The target is a GNAT family N-acetyltransferase from the Bacteroidota/Chlorobiota group.

Target sequence: MTIRQATVADYDRIAQLFRNTILNVNIRHYSPEQVKVWSERVKDTPRWLRKITDQYFLLVEDGDELQGMGSITPDGYLDMMYVSHLHQGKGIARMLVEKLEAFARKREVSLIRVDVSLTARPFFERMGFRIVRPQKVEMDGLIFDNFVMEKQL

Starting nanobody, numbered sequentially: EVQLVESGGGTVQPGGSLRLSCEVSGTISRIDFMGWDRQAPGKQRELVATIADDGTKIYADSVKGRFAISRDKDKNTVYLEMNNLKPEDTAVYYCDVYARLPGSTKGTPSWGQGTQVTVSS

Modelled complex:
């Protein structure tokens, strides 16, 4: 199992992980229609290529298998955190968060911000993030409940 | 300070071919990726093809096998060869580029004015 920074050549595998995690994990807390709409957000290819290019974007791999991904902007917005439904419970998400926090500390960022799904909330609480407020996000006419969370470094 | 000059659009019969080009100029330290989006009447803008600095090419499923993107790095020009055109390819095609200015660690998106491609009998 290895961790490396993503490149644009990884886009197709990143998109597949994003879709599969939402459809198979986030379905625990969101409706089938919600997870379909959410999973299709990766179709905005230029936006995703900008995320890969501009953020500290990490991949966790074992051989050819992409098992997880996480990313943070240079100013401390933790944008992506997705772990394959086939590789849950292996500490992948914890390892990713710790690496993203280390990057933020090196850049002297004092606060990490994240928009956290209902599914991911317990994990982020265990990692020391606190809820700032609940929020509602609209995507393609559907309303998604999630949380704004922060961690002081 | 990035400028894009598009050319090559027009009207063709179904099954025909067109070649789009887009020359990028201005003070640029690096082009991270460049390519083409399109927007048909009443539809959302969608990716057609993009090419990254390392040569990686990405295509929309609807155009795979029919369209080919390429780049001339010496001229900062991107090309789209469109073959076996179908009426559903009718749209305004926009050149786009994600480029960095000297001294910048982040890219800036820029878009062309668009060129019309019409596929009709």
């Amino acid at each position: 199992m290895t961790i490396r920074q993503a490149t644009v050549a990884d886009y197709d595998r990143i998109a597949q992980l994003f879709r599969n995690t939402i459809l198979n994990v986030n379905i625990r807390h969101y409706s089938p229609e919600q997870v379909k709409v959410w999973s299709e957000r990766v179709k905005d290819t230029p936006r995703w290529l900008r995320k890969i290019t501009d953020q500290y974007f990490l991949l966790v791999e074992d051989g050819d298998e992409l098992q997880g991904m996480g990313s943070i902007t240079p100013d401390g917005y933790l944008d992506m955190m997705y772990v394959s439904h086939l590789h849950q419970g292996k500490g992948i998400a914890r390892m990713l968060v710790e690496k993203l926090e280390a990057f933020a500390r090196k850049r002297e960022v004092s606060l990490i911000r994240v928009d956290v799904s209902l599914t991911a909330r317990p994990f982020f609480e265990r990692m020391g993030f606190r809820i700032v407020r609940p929020q509602k996000v609209e995507m393609d006419g559907l309303i998604f409940d999630n949380f704004v969370m922060e961690k002081q470094l | 300070e990035v400028q894009l000059v598009e050319s090559g659009g027009g009207t063709v019969q179904p099954g025909g071919s067109l070649r789009l080009s887009c020359e990028v100029s201005g003070t640029i330290s690096r082009i991270d990726f460049m390519g083409w989006d399109r927007q048909a009447p009443g539809k959302q803008r969608e990716l057609v093809a993009t090419i990254a600095d390392d040569g990686t090419k990405i295509y929309a499923d609807s155009v795979k096998g029919r369209f080919a993107i390429s780049r001339d790095k010496d001229k900062n020009t991107v090309y789209l060869e469109m073959n076996n055109l179908k009426p559903e390819d009718t749209a305004v095609y926009y050149c786009d580029v994600y480029a960095r200015l000297p001294g910048s660690t982040k890219g800036t998106p820029s878009w062309g004015q668009g060129t019309q491609v019409t596929v009709s009998s």

Structures and outcomes alike come from a prediction model, not from experiment.

The first mutant changes D to I at position 32 in CDR1, and R to K at 100 and K to R at 106 in CDR3. D32 rests against target T53, while R100 and K106 graze target T53 and D54, respectively. Predicted binding is weakened relative to the starting design, which remains the template. No reliable pose emerges, so the cause is unclear.

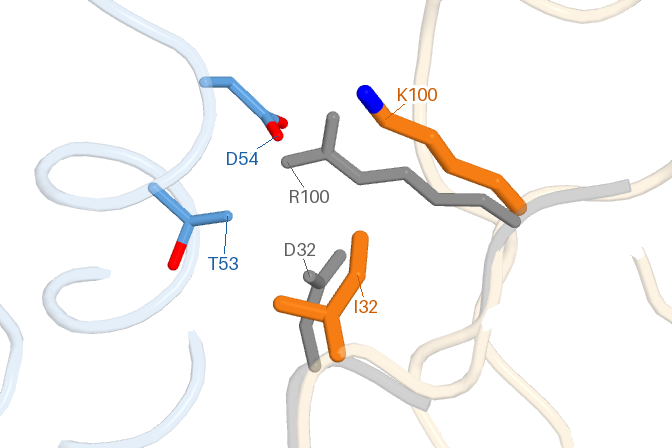
D to I at 32 and R to K at 100 near target T53 and D54, with old side chains gray, new ones orange and target residues blue. These views use one predicted model apiece and draw its polar contacts as dashes; only those that persist from model to model count as bonds in the text.

Next come I to M at position 58 in CDR2 and R to Y at 100. I58 lies against target Y11 and L49, and R100 brushes target T53. The prediction is a large loss in affinity. The model cannot place this mutant with confidence, and either mutation could be responsible.

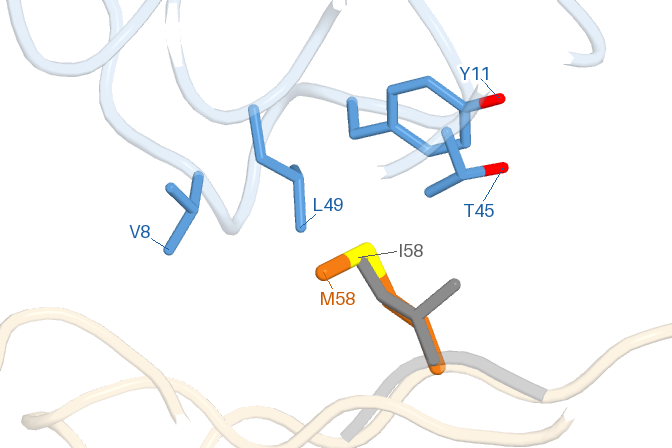
I to M at 58, laid onto the template's pose, near target V8, Y11, T45 and L49.

T to S at position 56 trims a CDR2 residue touching target V8 and A9. One would expect this mutant to bind about as tightly as the template, which stays. Serine keeps only the A9 contact, suggesting that threonine's methyl group adds little.

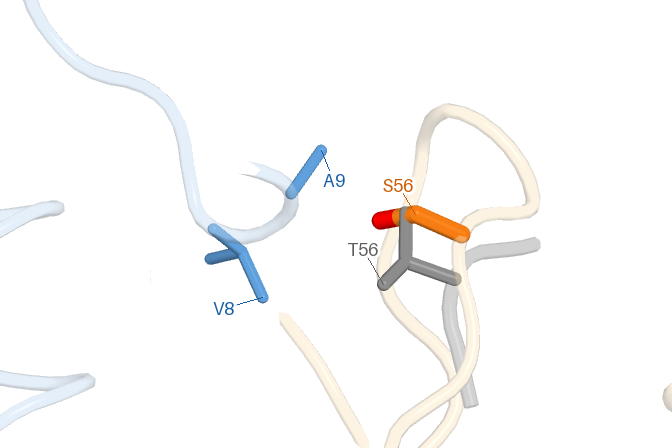
T to S at 56 beside target V8 and A9.

A to I at position 99 enlarges a CDR3 residue with no persistent target contact. The model expects binding to rise, and this becomes the template. Isoleucine makes no lasting contact either, but neighboring R100 gains a salt bridge to target D54, so the branched side chain may act by positioning the loop.

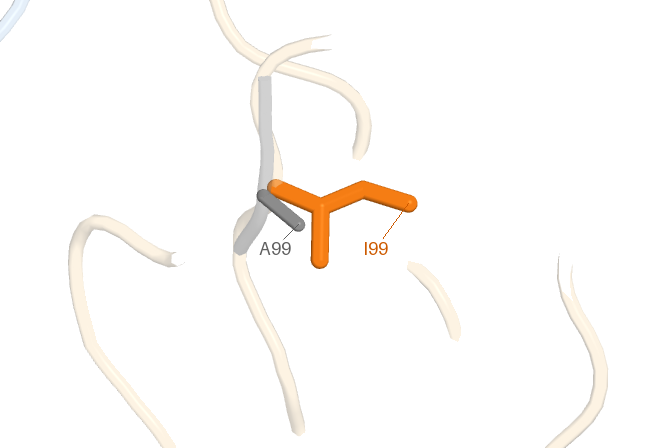
A to I at 99, with no target residue close enough to draw.

D to R at position 32 comes with K to M at 57 and I to Y at 58. D32 sits near the like charge of target D54, K57 has no stable partner, and I58 meets target Y11 and L49. Predicted binding is improved, and all three mutations carry forward. R32 lies on target T53, hydrogen bonds to its backbone and forms a salt bridge with target D54, while R100 loses its own. Y58 contacts target Y11 and T45, M57 skims target V8 and A9, and T56 moves from those two to target T7. Turning repulsion into attraction plausibly helps, though its share is not isolated.

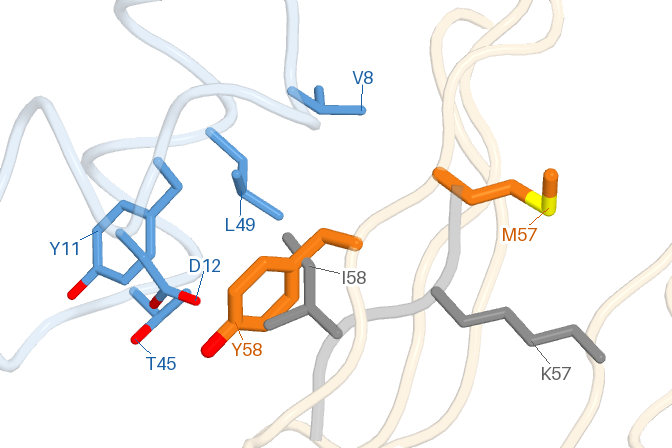
I to Y at 58 and K to M at 57 near target V8, Y11, D12, T45 and L49.

R to L at position 32 and Y to F at 58 alter the residues holding target T53 and D54, and target Y11 and T45, respectively. The computed result is a loss in affinity. L32 still touches T53 but forms neither polar bond, F58 settles against target V8, Y11 and L49, and binder F33 leaves target R50. The missing salt bridge is one likely cost.

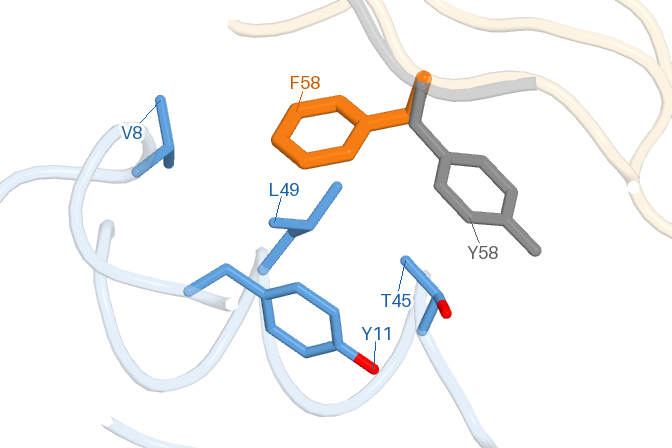
Y to F at 58 near target V8, Y11, T45 and L49, with the template laid onto the new pose.

Y to H at position 58 is paired with P to Y at 109 in CDR3. Y58 contacts target Y11 and T45, while P109 just reaches target R50. One would expect far weaker binding than the template's. H58 keeps Y11 and hydrogen bonds to target D12, Y109 leans on R50, and binder R100 regains its salt bridge. These gains make the result hard to explain, although histidine does lose T45.

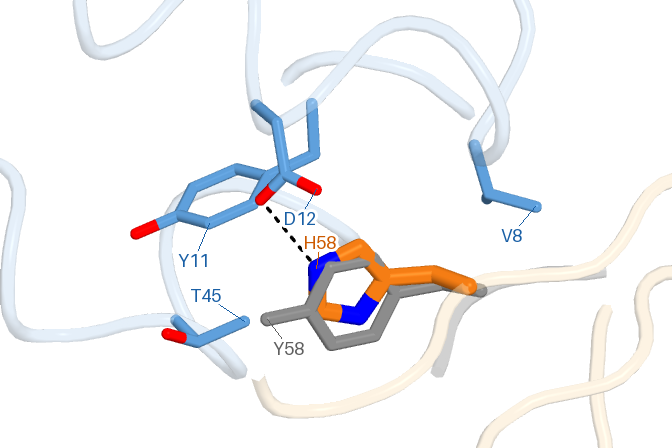
Y to H at 58 beside target V8, Y11, D12 and T45.

Another mutant takes F to V at position 33 in CDR1, T to V at 56 and Y to L at 58. On the target, F33 covers L49, R50 and T53, T56 touches T7, and Y58 meets Y11 and T45. The model expects binding to fall sharply. There is no dependable pose, but removing two aromatic rings may leave too little surface to bury.

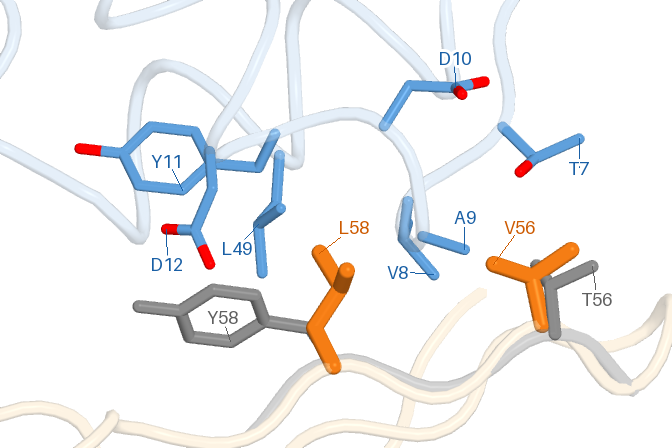
Y to L at 58 and T to V at 56, laid onto the template's pose, near target T7 through D12 and L49.

Y to Q at position 98 replaces a CDR3 ring that lies against target R50 and D54 and hydrogen bonds to the latter. Predicted binding is greatly weakened, and the pose is uncertain. Glutamine can donate a hydrogen bond, but probably lacks the necessary reach and flat surface.

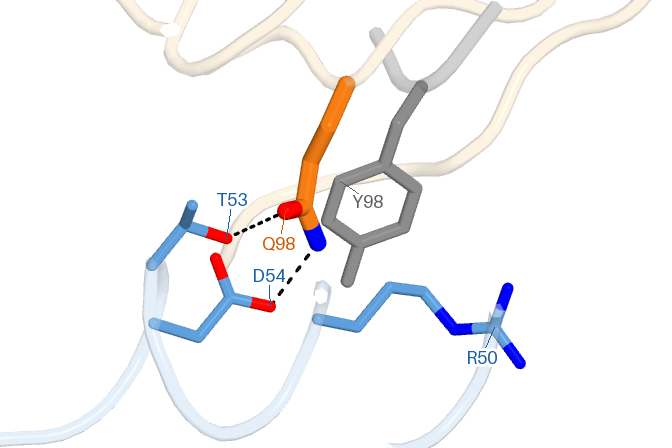
Y to Q at 98 near target R50, T53 and D54.

In CDR2, T to V at position 50 and T to S at 56 change residues touching target L49 and T7, respectively. The prediction is a gain in affinity, making this the template. V50 stays on L49, binder Y58 now reaches it too, and S56 only skims target T7, V8 and A9. Since the serine was neutral earlier, valine is the likelier contributor, offering leucine a methyl in place of a hydroxyl.

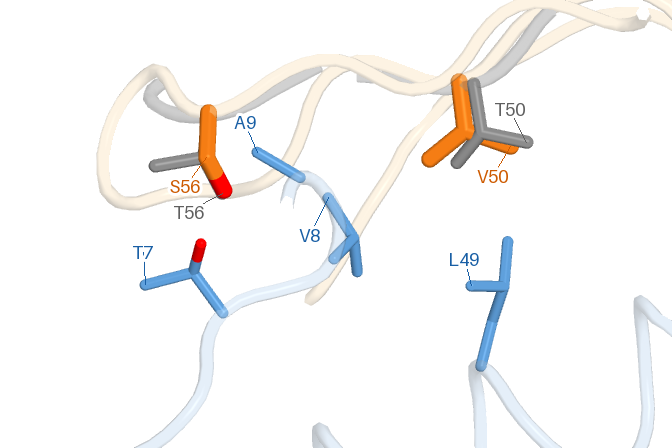
T to S at 56 and T to V at 50 near target T7, V8, A9 and L49.

M to L at position 57 changes a CDR2 residue that grazes target V8 and A9. One would expect this mutant to bind much more weakly. The pose shifts, L57 brushes target P46, and binder R32 loses its hydrogen bond to target T53. Perhaps leucine's branching changes how the loop sits, with effects across the interface.

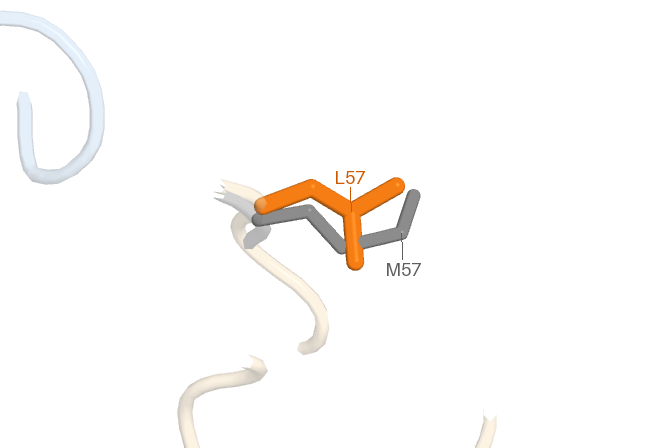
M to L at 57, with the template laid onto the new pose and no target residue near enough to draw.

M to K at position 57 joins Y to I at 58 and Y to F at 98. On the target, M57 skims V8 and A9, Y58 covers Y11, T45 and L49, and Y98 engages R50, T53 and D54. The model expects binding to fall steeply and finds no convincing pose. Phenylalanine cannot hydrogen bond to D54, but the other mutations obscure what that costs.

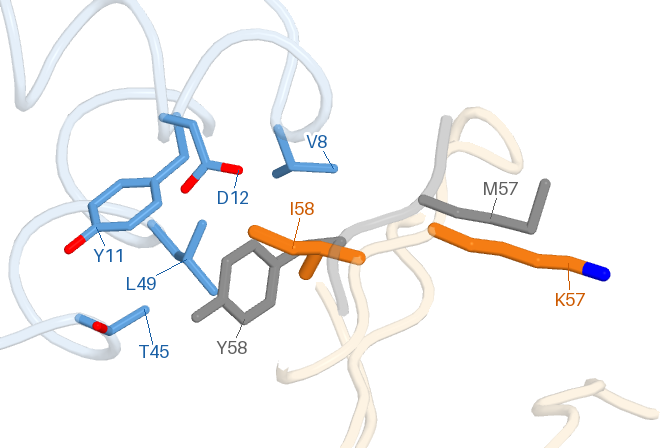
Y to I at 58 and M to K at 57 near target V8, Y11, D12, T45 and L49.

Y to I at position 58 now appears alone, replacing the ring on target Y11, T45 and L49. Predicted binding is severely weakened. In a shifted pose, isoleucine touches target V8, A9, Y11 and L49 but misses T45, and framework residue L47 leaves target P46. Tyrosine's length seems to help seat the nanobody.

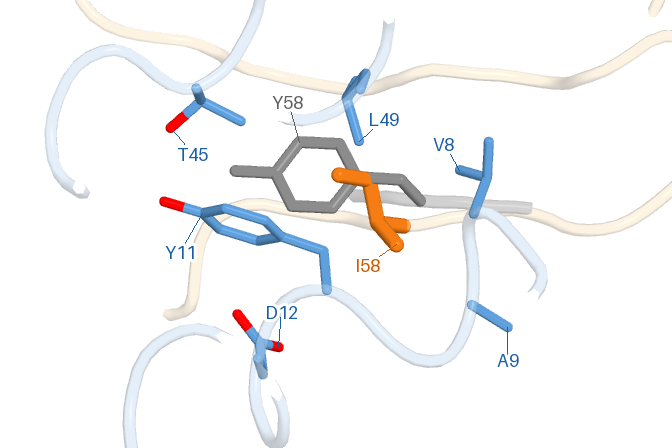
Y to I at 58 among target V8, A9, Y11, D12, T45 and L49.

Y to S at position 98 shortens the side chain spanning target R50, T53 and D54. The computed outcome is a large loss in affinity. Serine scarcely reaches R50, and a new hydrogen bond from the binder's G107 backbone to D54 apparently cannot make up for the tyrosine.

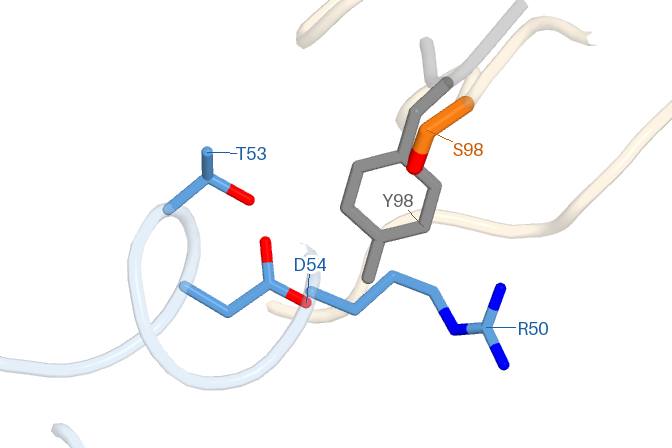
Y to S at 98 near target R50, T53 and D54.

F to W at position 33 accompanies S to Y at 56. F33 rests on target L49 and R50, while S56 brushes target T7, V8 and A9. One would expect much weaker binding. W33 keeps L49 but loses R50, and Y56 presses against V8 and A9. Either larger ring may fit poorly.

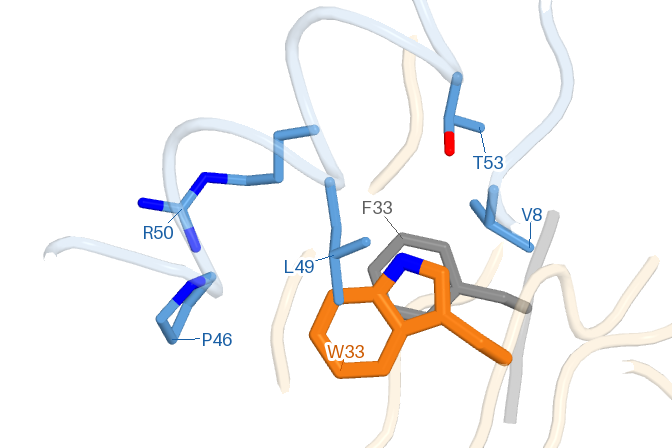
F to W at 33 near target V8, P46, L49, R50 and T53.

F to K at position 33 comes with S to G at 56 and Y to F at 58. On the target, F33 meets L49 and R50, S56 grazes T7 through A9, and Y58 covers Y11, T45 and L49. The model expects binding to fall substantially. F58 keeps the tyrosine's partners and G56 remains peripheral, but K33 retains only R50. Losing hydrophobic cover on L49 while placing lysine beside arginine is a plausible cause.

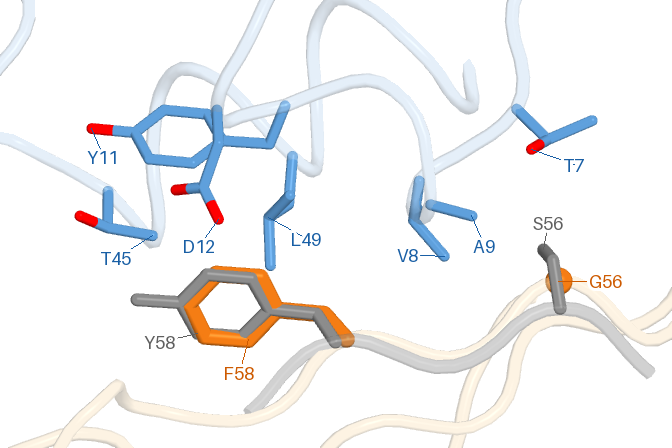
Y to F at 58 and S to G at 56 near target T7, V8, A9, Y11, T45 and L49.

D to E at position 53 in CDR2 and P to L at 102 in CDR3 change residues with no consistent target contact. Predicted binding is improved, and both enter the template. Neither new residue engages the target steadily, so the contacts do not explain the gain.

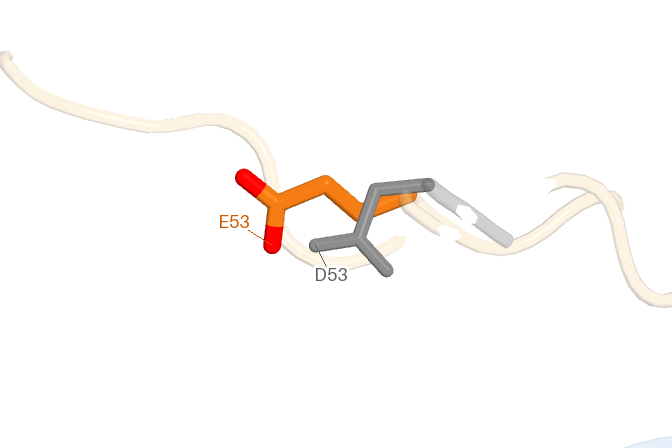
D to E at 53, with no target residue within drawing range.

Y to L at position 58 and Y to V at 98 replace the rings on target V8, Y11, T45 and L49, and on target R50, T53 and D54, respectively. The prediction is a large loss in affinity. The nanobody docks differently, with L58 on L49 and R50 and V98 on target A9, suggesting that the tyrosines help fix its orientation.

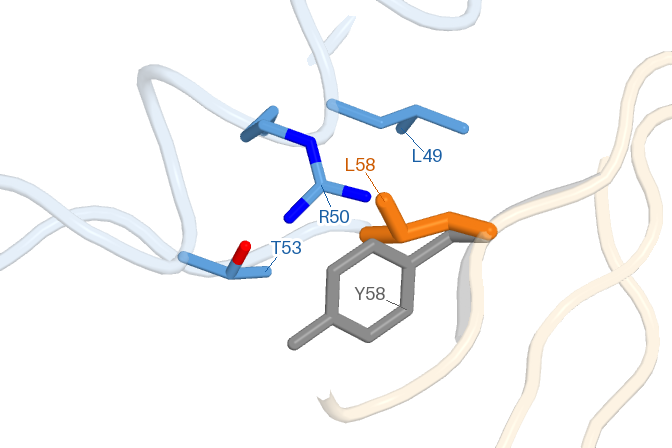
Y to L at 58 near target L49, R50 and T53, with the template laid onto the new pose.

The best design carries R32, V50, E53, S56, M57, Y58, I99 and L102. Its interface is confidently modelled, and it is predicted to bind far better than the start.

Final sequence: EVQLVESGGGTVQPGGSLRLSCEVSGTISRIRFMGWDRQAPGKQRELVAVIAEDGSMYYADSVKGRFAISRDKDKNTVYLEMNNLKPEDTAVYYCDVYIRLLGSTKGTPSWGQGTQVTVSS

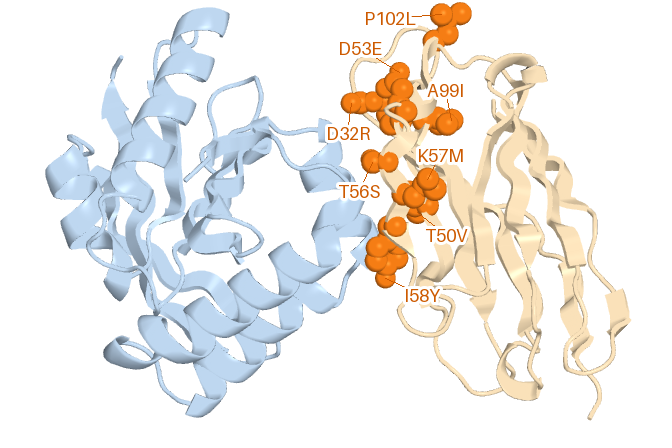
The final complex, with the target pale blue, the binder pale orange and side chains that differ from the start as orange spheres.

The predictions favor a binder with two tyrosines: Y58 across target V8, Y11, T45 and L49, and Y98 along target R50 and T53 with a hydrogen bond to D54. Target D54 also appears to suit a positive partner, binder R32. Target L49 is best surrounded by hydrophobic side chains, here F33, L47 and V50, while small serine or threonine suffices at 56. Away from the main contacts, the model prefers M57, I99 and the pair E53 and L102. It disfavors small or aliphatic replacements for the tyrosines and leucine at 57. Every mutant replacing F33 is also predicted to bind far worse, though always alongside other mutations.